# A minibinder against RecX

Our target is RecX from an Omnitrophica bacterium, or possibly one domain of it, a member of a family known for regulating the recombinase RecA. The site is a largely helical surface where leucines and aromatic rings lie among polar side chains.

Here is the target: MSAKTEQLDPLVRAKTIVFRMLNIRPRSEQEIRDRLRLKNLSAGDVDRTVQYFKELELVNDREFARQWISSRLRKPLGPHRIRLELRRKGIAEDLIETELPAQLSTCPEIDTIKELICRREHRYEDLAPDKRRRRLMDYLQRRGFSLPQIIKAMNDHDC

And here is our starting binder, 87 residues long: MSLEKMSDMGLIIASALFKRFLRKAGGKFTKESIRDAVEDLDRNFGGDPQLMLRNILQSLAEQSEDPEIREKASEAFEIYKEVFENQ

Here is the predicted structure of the unmutated complex.
């Protein structure tokens, strides 16, 4: 934060901060509120600033969630990790449970798991079968895929 | 923002501000509404509000994917130049 920004009207300072944040990437409402609170802006100034950017349609948690989910599914990451990330961003539970299933309907979790198994299993060719299975399960769980779906996918693609 | 190409995020922000100014102008820019847009930027942001508006209008006229925004930003940019850059 520059010394010039610190001496401005608190609302101008707040809007400048958020403008810079949005130039880097989309932000959730909670991310913006948390940053402004760390900069010691009053609750009233935080609320007015958030409202300003919502009126511009530059802060929109539904659109943030859609973009976040789309990006994470392409990594890919599993639904458990995506839900956790969205919760940490302050996205409402009803938005998560509306938007994530909508995108999963066109990209089923089990199909993603099967693709990852196919791409990844050669890394474990030198391991005993039990060790290979565990390494693959650990990898898939760390990426946020559900254990029932992992087991189902592994049973369907038994080596 | 520089006179070079604006980033994708910069264009989104520029478009949001431009739409706000267009709404306040009643859908059509005049010399008065261009001055009002500079005053709005001055009230809300630090820095050089006249240059900021110039960059918004020029970048949207050149780079916006929305043909209506390109057209209206181009019209607004011509008025901006009359107000601030003509004799």
């Amino acid at each position: 934060m520059s010394a010039k920004t610190e001496q401005l009207d608190p609302l101008v300072r707040a809007k400048t901060i958020v403008f810079r944040m949005l130039n880097i990437r989309p932000r959730s409402e909670q991310e913006i509120r948390d940053r402004l609170r760390l900069k010691n802006l009053s609750a009233g100034d935080v609320d007015r600033t958030v409202q300003y950017f919502k009126e511009l349609e530059l802060v929109n948690d539904r659109e943030f969630a859609r973009q976040w989910i789309s990006s994470r599914l392409r990594k890919p990451l599993g639904p458990h990790r995506i839900r956790l990330e969205l919760r940490r961003k302050g996205i409402a539970e009803d938005l998560i449970e509306t938007e994530l299933p909508a995108q999963l309907s066109t990209c089923p979790e089990i199909d993603t798991i099967k693709e990852l198994i196919c791409r990844r299993e050669h890394r474990y060719e030198d391991l005993a079968p039990d060790k290979r299975r565990r390494r693959l399960m650990d990898y898939l769980q760390r990426r946020g895929f559900s254990l029932p779906q992992i087991i189902k996918a592994m049973n369907d693609h038994d080596c | 923002m520089s006179l070079e190409k604006m980033s994708d995020m910069g264009l989104i922000i520029a478009s949001a501000l431009f739409k706000r100014f267009l709404r306040k102008a009643g859908g059509k820019f005049t010399k008065e509404s261009i001055r009002d847009a500079v005053e709005d930027l001055d009230r809300n942001f630090g820095g050089d509000p006249q240059l900021m508006l110039r960059n918004i209008l020029q970048s949207l006229a050149e780079q916006s994917e929305d043909p209506e925004i390109r057209e209206k930003a181009s019209e607004a940019f011509e008025i901006y130049k009359e107000v601030f850059e003509n004799q």

Every structure and outcome we discuss is a computational prediction, and none comes from an assay. We compare each mutant with the template, the best design so far, and keep its substitutions only if it ranks better.

## The first helix and its surroundings

We begin with p.Leu17Lys and p.Gly47Arg, which together rank far worse. The binder's Leu17, in helix 1, rests against target Phe19 and Leu56, while its loop residue Gly47 has no stable partner. The mutant yields no reliable bound structure. A charge on that greasy patch may be responsible, but we cannot separate the substitutions.

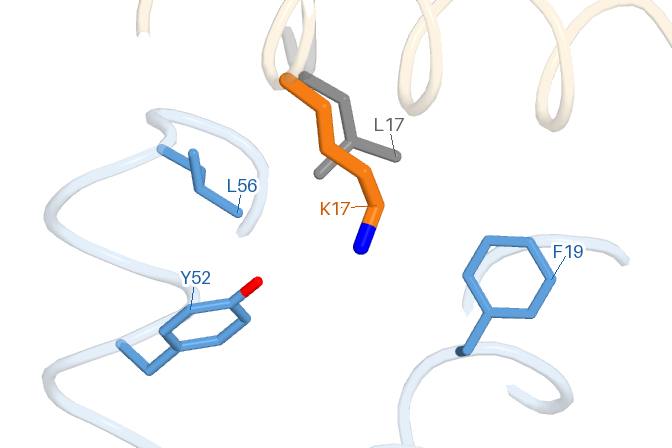
Binder p.Leu17Lys near target Phe19, Tyr52 and Leu56, with the old side chain gray, the new one orange and target residues blue. Only one of the repeated predictions is pictured each time, with dashes for its possible hydrogen bonds; some don't hold up in repeat predictions, and the text doesn't count them.

One turn along, p.Arg20Lys is predicted to be helpful. Both side chains lean on target Leu56, so the contacts leave the gain unexplained. Lys20 joins the template.

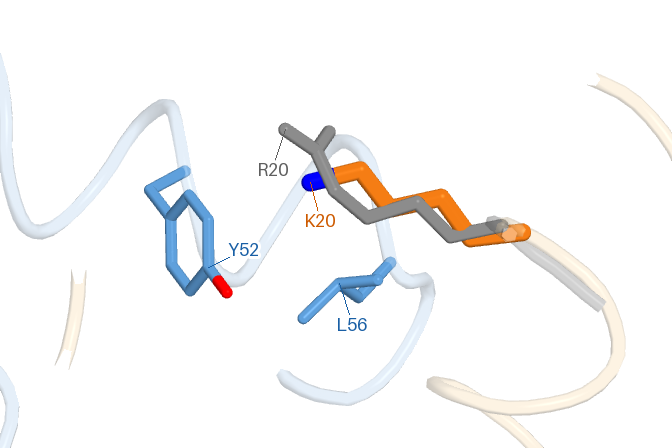
Binder p.Arg20Lys with target Tyr52 and Leu56.

With p.Ser7Thr and p.Asn44Thr, predicted affinity is lower. The binder's loop residue 7 loses a faint contact with target Asn23. In helix 2, Asn44 hydrogen-bonds to target Lys15 and lies against it and Tyr52; threonine keeps only the Lys15 packing. Binder Phe45 also leaves those two residues, and Met52 leaves target Phe19, suggesting that this whole side loosens.

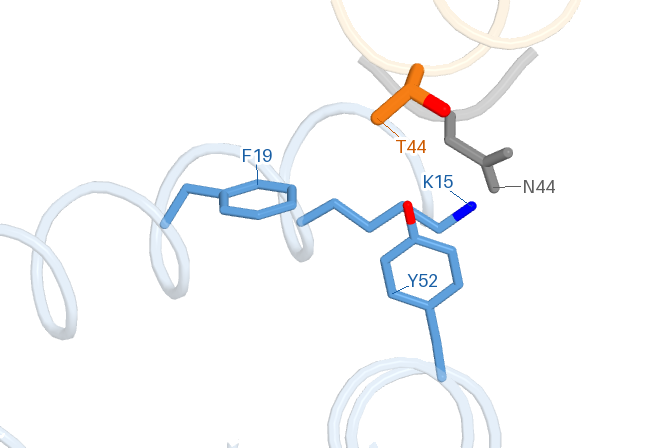
Binder p.Asn44Thr with target Lys15, Phe19 and Tyr52.

The pair p.Ser7His and p.Ile13His ranks much worse, and no dependable complex emerges. Binder Ile13 normally nestles among target Phe19, Leu22, Asn23 and Leu58. A polar ring probably suits that mostly hydrophobic spot poorly, though His7 could contribute.

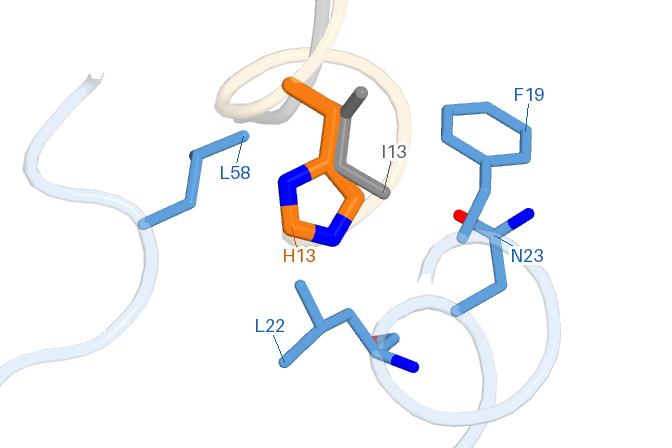
Binder p.Ile13His with target Phe19, Leu22, Asn23 and Leu58.

Next, p.Gly10Leu is predicted to be very harmful. Glycine only grazes target Asn23. Leucine presses against it, and binder Ile13 loses its own contact there, so perhaps the branched side chain displaces its neighbour.

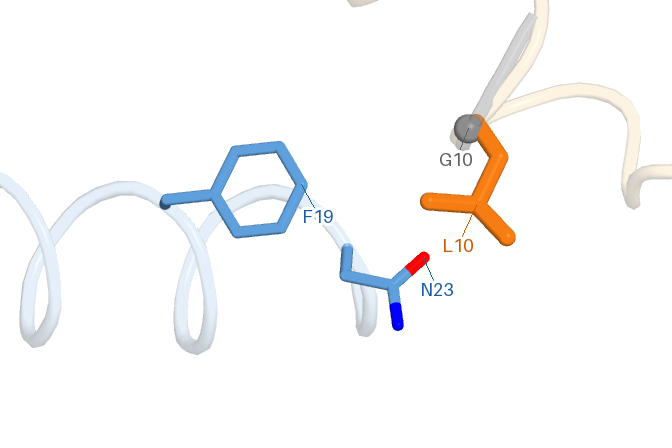
Binder p.Gly10Leu with target Phe19 and Asn23.

## Along the target's loop

With p.Met9Asn, predicted affinity is much higher. Methionine stretches across target Asn23, Arg25 and Pro26. Asparagine keeps the Asn23 contact, gives up the others and hydrogen-bonds to the backbone of target Ile24. A polar group plausibly suits this edge, where backbone is available for bonding. We carry Asn9 forward.

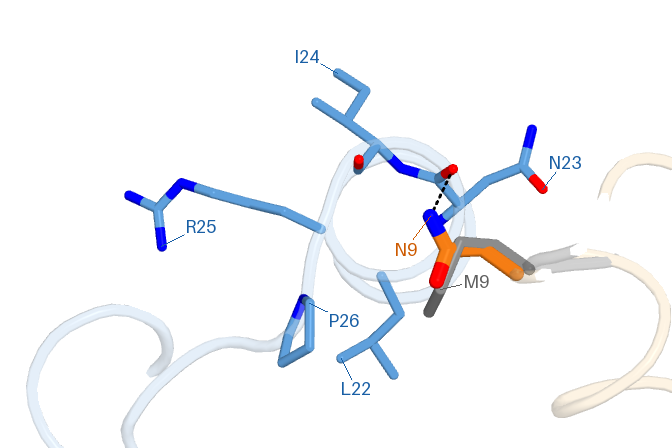
Binder p.Met9Asn with target residues Leu22 through Pro26.

## Around the target's Phe19 and Lys15

In helix 3, p.Met52Arg ranks worse. Methionine touches target Phe19, whereas arginine finds no lasting partner. Its charged tip is probably a poor match for this nonpolar setting.

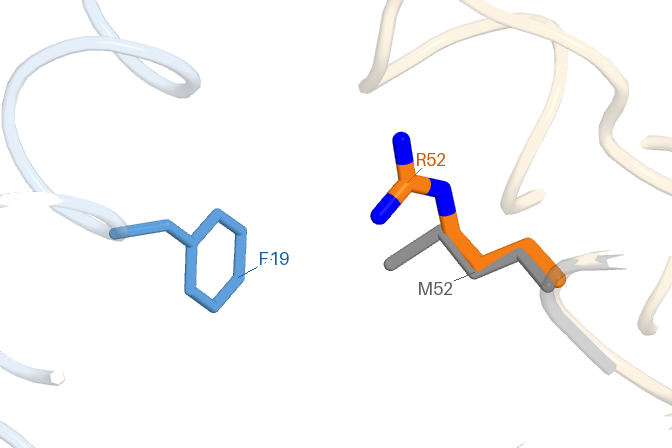
Binder p.Met52Arg with target Phe19.

Combining p.Leu17Ile with p.Asn44Asp lowers predicted affinity sharply. Aspartate keeps the packing on target Lys15 and Tyr52, forming a salt bridge with the former and a hydrogen bond with the latter. But leucine now rests on target Leu56 alone, and isoleucine hardly reaches it. Either substitution could be costly: an attractive salt bridge guarantees nothing.

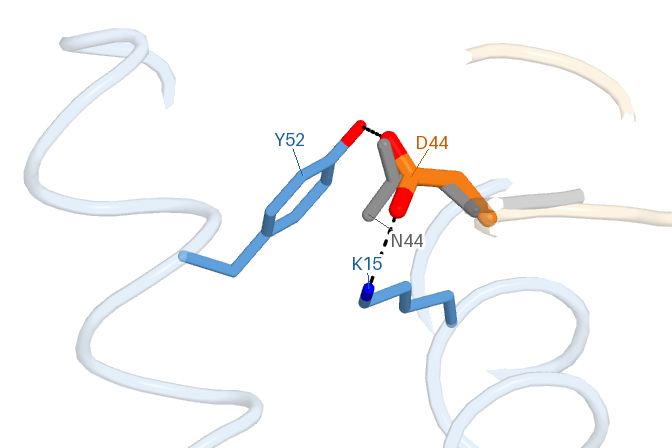
Binder p.Asn44Asp with target Lys15 and Tyr52.

The mutant carrying p.Asn9Phe and p.Phe45Met also ranks far worse. Phe9 spreads over target Asn23 through Pro26 without the hydrogen bond. In the binder's loop, Phe45 spans target Lys15, Phe19 and Tyr52, while methionine reaches only Phe19. That ring gains binder Leu17 as a partner and loses Met52. The missing aromatic at 45 may matter, though it isn't tested alone.

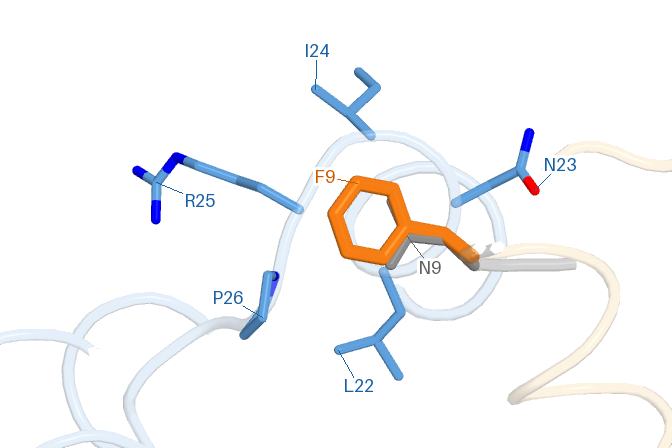
Binder p.Asn9Phe with target residues Leu22 through Pro26.

Together, p.Gly10Tyr and p.Asn44Trp are predicted to be strongly harmful. Tyrosine retains the backbone hydrogen bond that Gly10 now makes to target Asn23, and adds packing on Phe19. Tryptophan stays against target Lys15 and Tyr52 but loses the hydrogen bond to Lys15, and binder Met52 slips off Phe19. This mutant alone cannot tell us which ring is costly.

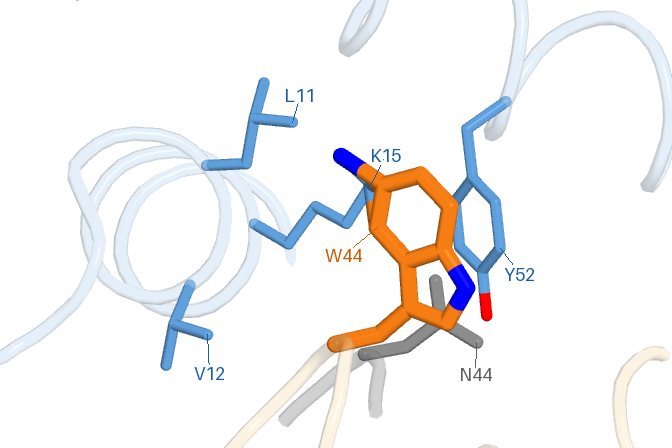
Binder p.Asn44Trp with target Leu11, Val12, Lys15 and Tyr52.

In the binder's loop, p.Gly46Lys is predicted to be harmless, ranking about level, so the template stays. A glancing contact with target Val12 gives way to a hydrogen bond from the binder's backbone to target Thr16. Binder Met52 again leaves Phe19, so that loss need not be damaging.

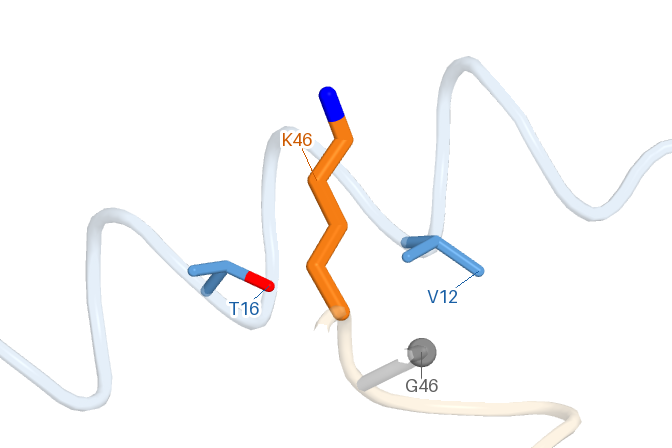
Binder p.Gly46Lys with target Val12 and Thr16, the old binder superimposed on the new pose.

## The length of helix 1

On its own, p.Leu17Met ranks worse. The side chain trades target Leu56 for Phe19. Since both residues are hydrophobic, I infer that leucine's shape matters here.

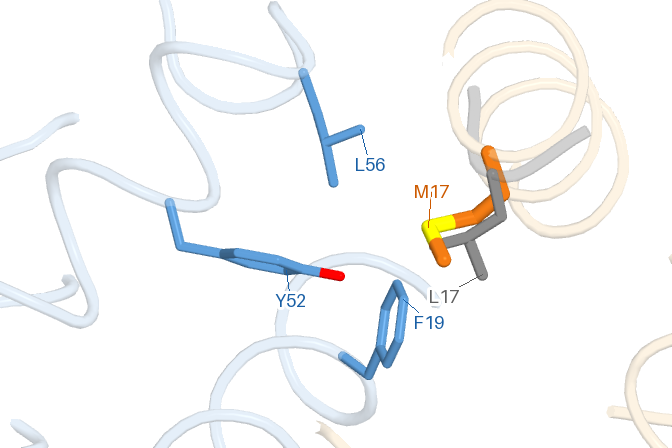
Binder p.Leu17Met with target Phe19, Tyr52 and Leu56.

For p.Asn9Leu, predicted affinity is far lower. Leucine covers target Asn23, Arg25 and Pro26, as the original methionine did, and cannot offer the hydrogen bond to Ile24. A purely nonpolar side chain seems ill suited to this edge.

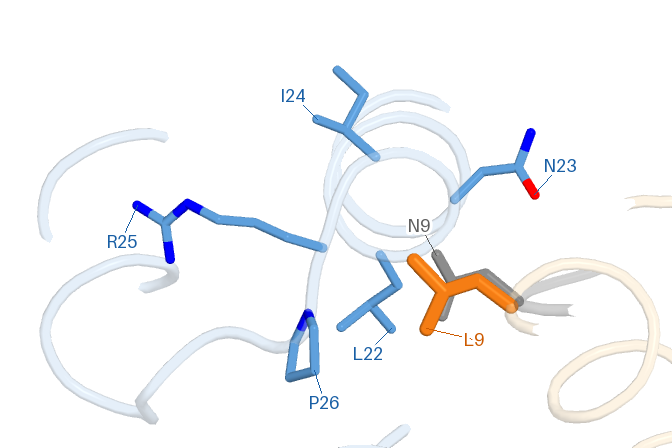
Binder p.Asn9Leu with target residues Leu22 through Pro26.

With p.Asn9Ser, the ranking is essentially unchanged, and we keep asparagine. Serine touches target Asn23 without bonding to Ile24. That particular bond is apparently dispensable, and polarity itself may count for more.

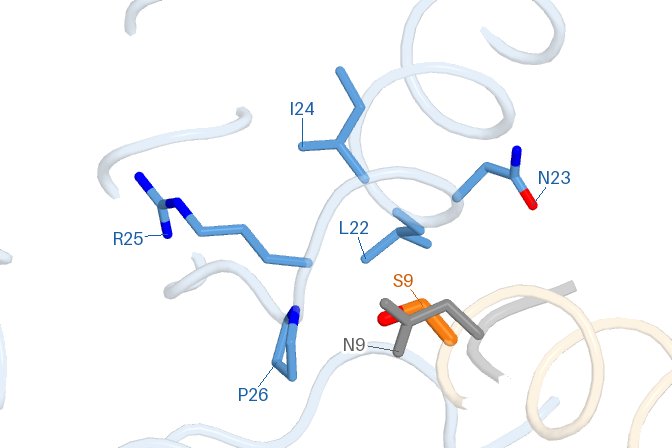
Binder p.Asn9Ser with target residues Leu22 through Pro26.

Pairing p.Leu17Trp with p.Asp42Thr ranks much worse. Tryptophan merely brushes target Tyr52 and Leu56, where leucine sat snugly on Leu56, and binder Met52 loses Phe19. Position 42, in helix 2, has no consistent target contact either way. I suspect the bulky ring, without being able to exclude the threonine.

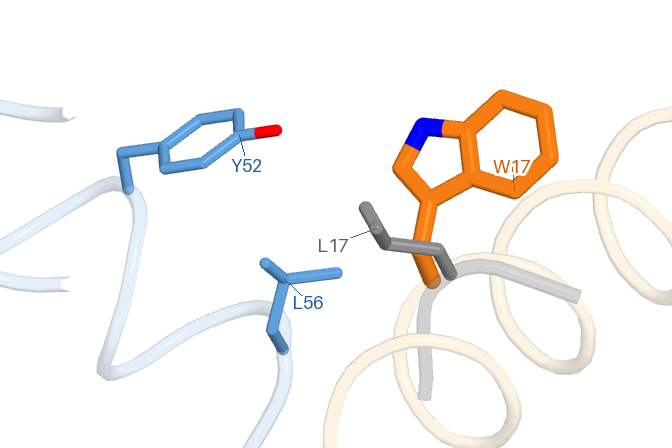
Binder p.Leu17Trp with target Tyr52 and Leu56.

Then comes p.Lys20Tyr, predicted to be very harmful. Tyrosine adds target Glu55 to the Leu56 contact, and binder Arg23 gains a hydrogen bond to the Glu55 backbone. However, binder Phe45 loses target Lys15, and Met52 loses Phe19. The ring may shift the binder, gaining locally at a cost elsewhere.

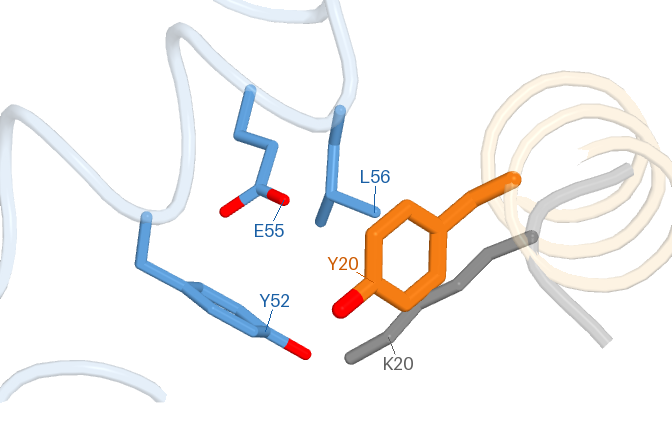
Binder p.Lys20Tyr with target Tyr52, Glu55 and Leu56.

With p.Asn9Tyr, predicted affinity is about the same, and the template stands. Tyrosine lies across target Asn23 through Pro26 without the Ile24 hydrogen bond. So there is room for bulk, and perhaps the hydroxyl supplies the polarity that methionine and leucine lack.

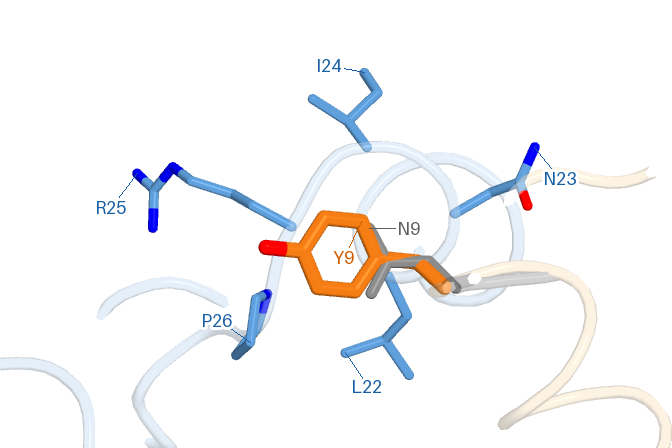
Binder p.Asn9Tyr with target residues Leu22 through Pro26.

The combination of p.Gly10Tyr and p.Met52Phe ranks better and becomes the template. Tyr10 keeps its backbone hydrogen bond to target Asn23 and reaches Phe19, while Phe52 takes over methionine's contact with that same ring. Aromatic packing from both residues is a plausible explanation, although neither is tested alone. Tyr10's earlier poor showing evidently depends on context, whether the presence of Trp44 or the absence of Phe52.

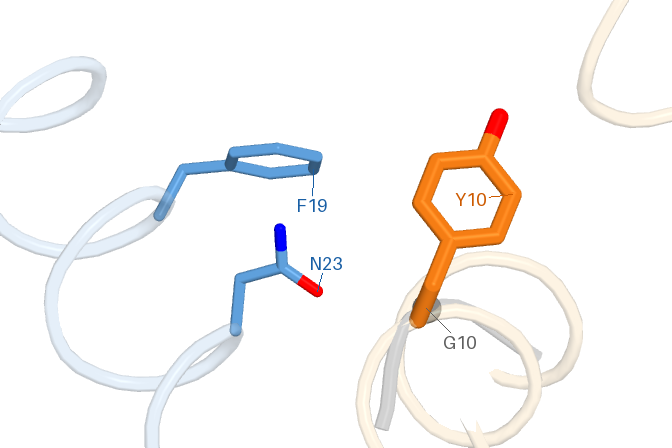
Binder p.Gly10Tyr with target Phe19 and Asn23.

## The interface as a whole

Our best design carries p.Met9Asn, p.Gly10Tyr, p.Arg20Lys and p.Met52Phe. It ranks far better than the starting binder, and its interface is modelled with confidence.

Here is its sequence: MSLEKMSDNYLIIASALFKKFLRKAGGKFTKESIRDAVEDLDRNFGGDPQLFLRNILQSLAEQSEDPEIREKASEAFEIYKEVFENQ

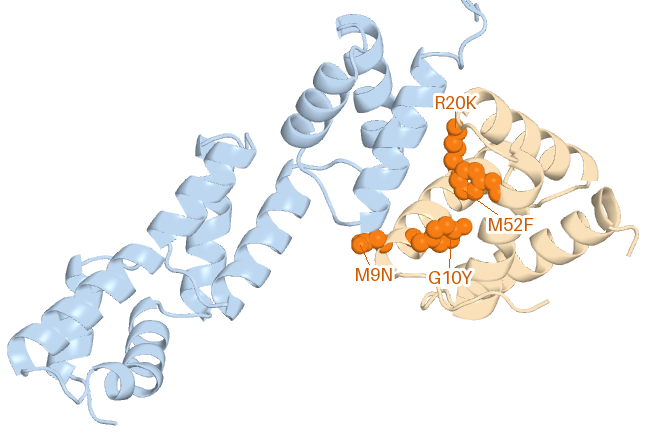
The final complex, with the target pale blue, the binder pale orange and side chains that differ from the start as orange spheres.

So what does this target want? The predictions favor a hydrophobic, largely aromatic cluster around its Phe19, supplied by binder Tyr10, Ile13, Phe45 and Phe52. Binder Ile13 and Ala16 cover target Leu58, while Leu17 and Lys20 rest on Leu56. Leucine is preferred at 17, and lysine at 20.

At the edges, the predictions favor polar groups. Binder position 9, beside target Asn23 and Ile24, takes asparagine, with serine or tyrosine about as good. Asn44 meets target Lys15 and Tyr52, and the binder's Ser7 and Gly46 backbone hydrogen-bond to target Asn23 and Thr16, respectively.

The predictions argue against methionine or leucine at binder position 9, leucine at 10, methionine at 17, tyrosine at 20 and arginine at 52. Replacing Ile13, Asn44 or Phe45 also looks risky, although that evidence comes only from paired substitutions.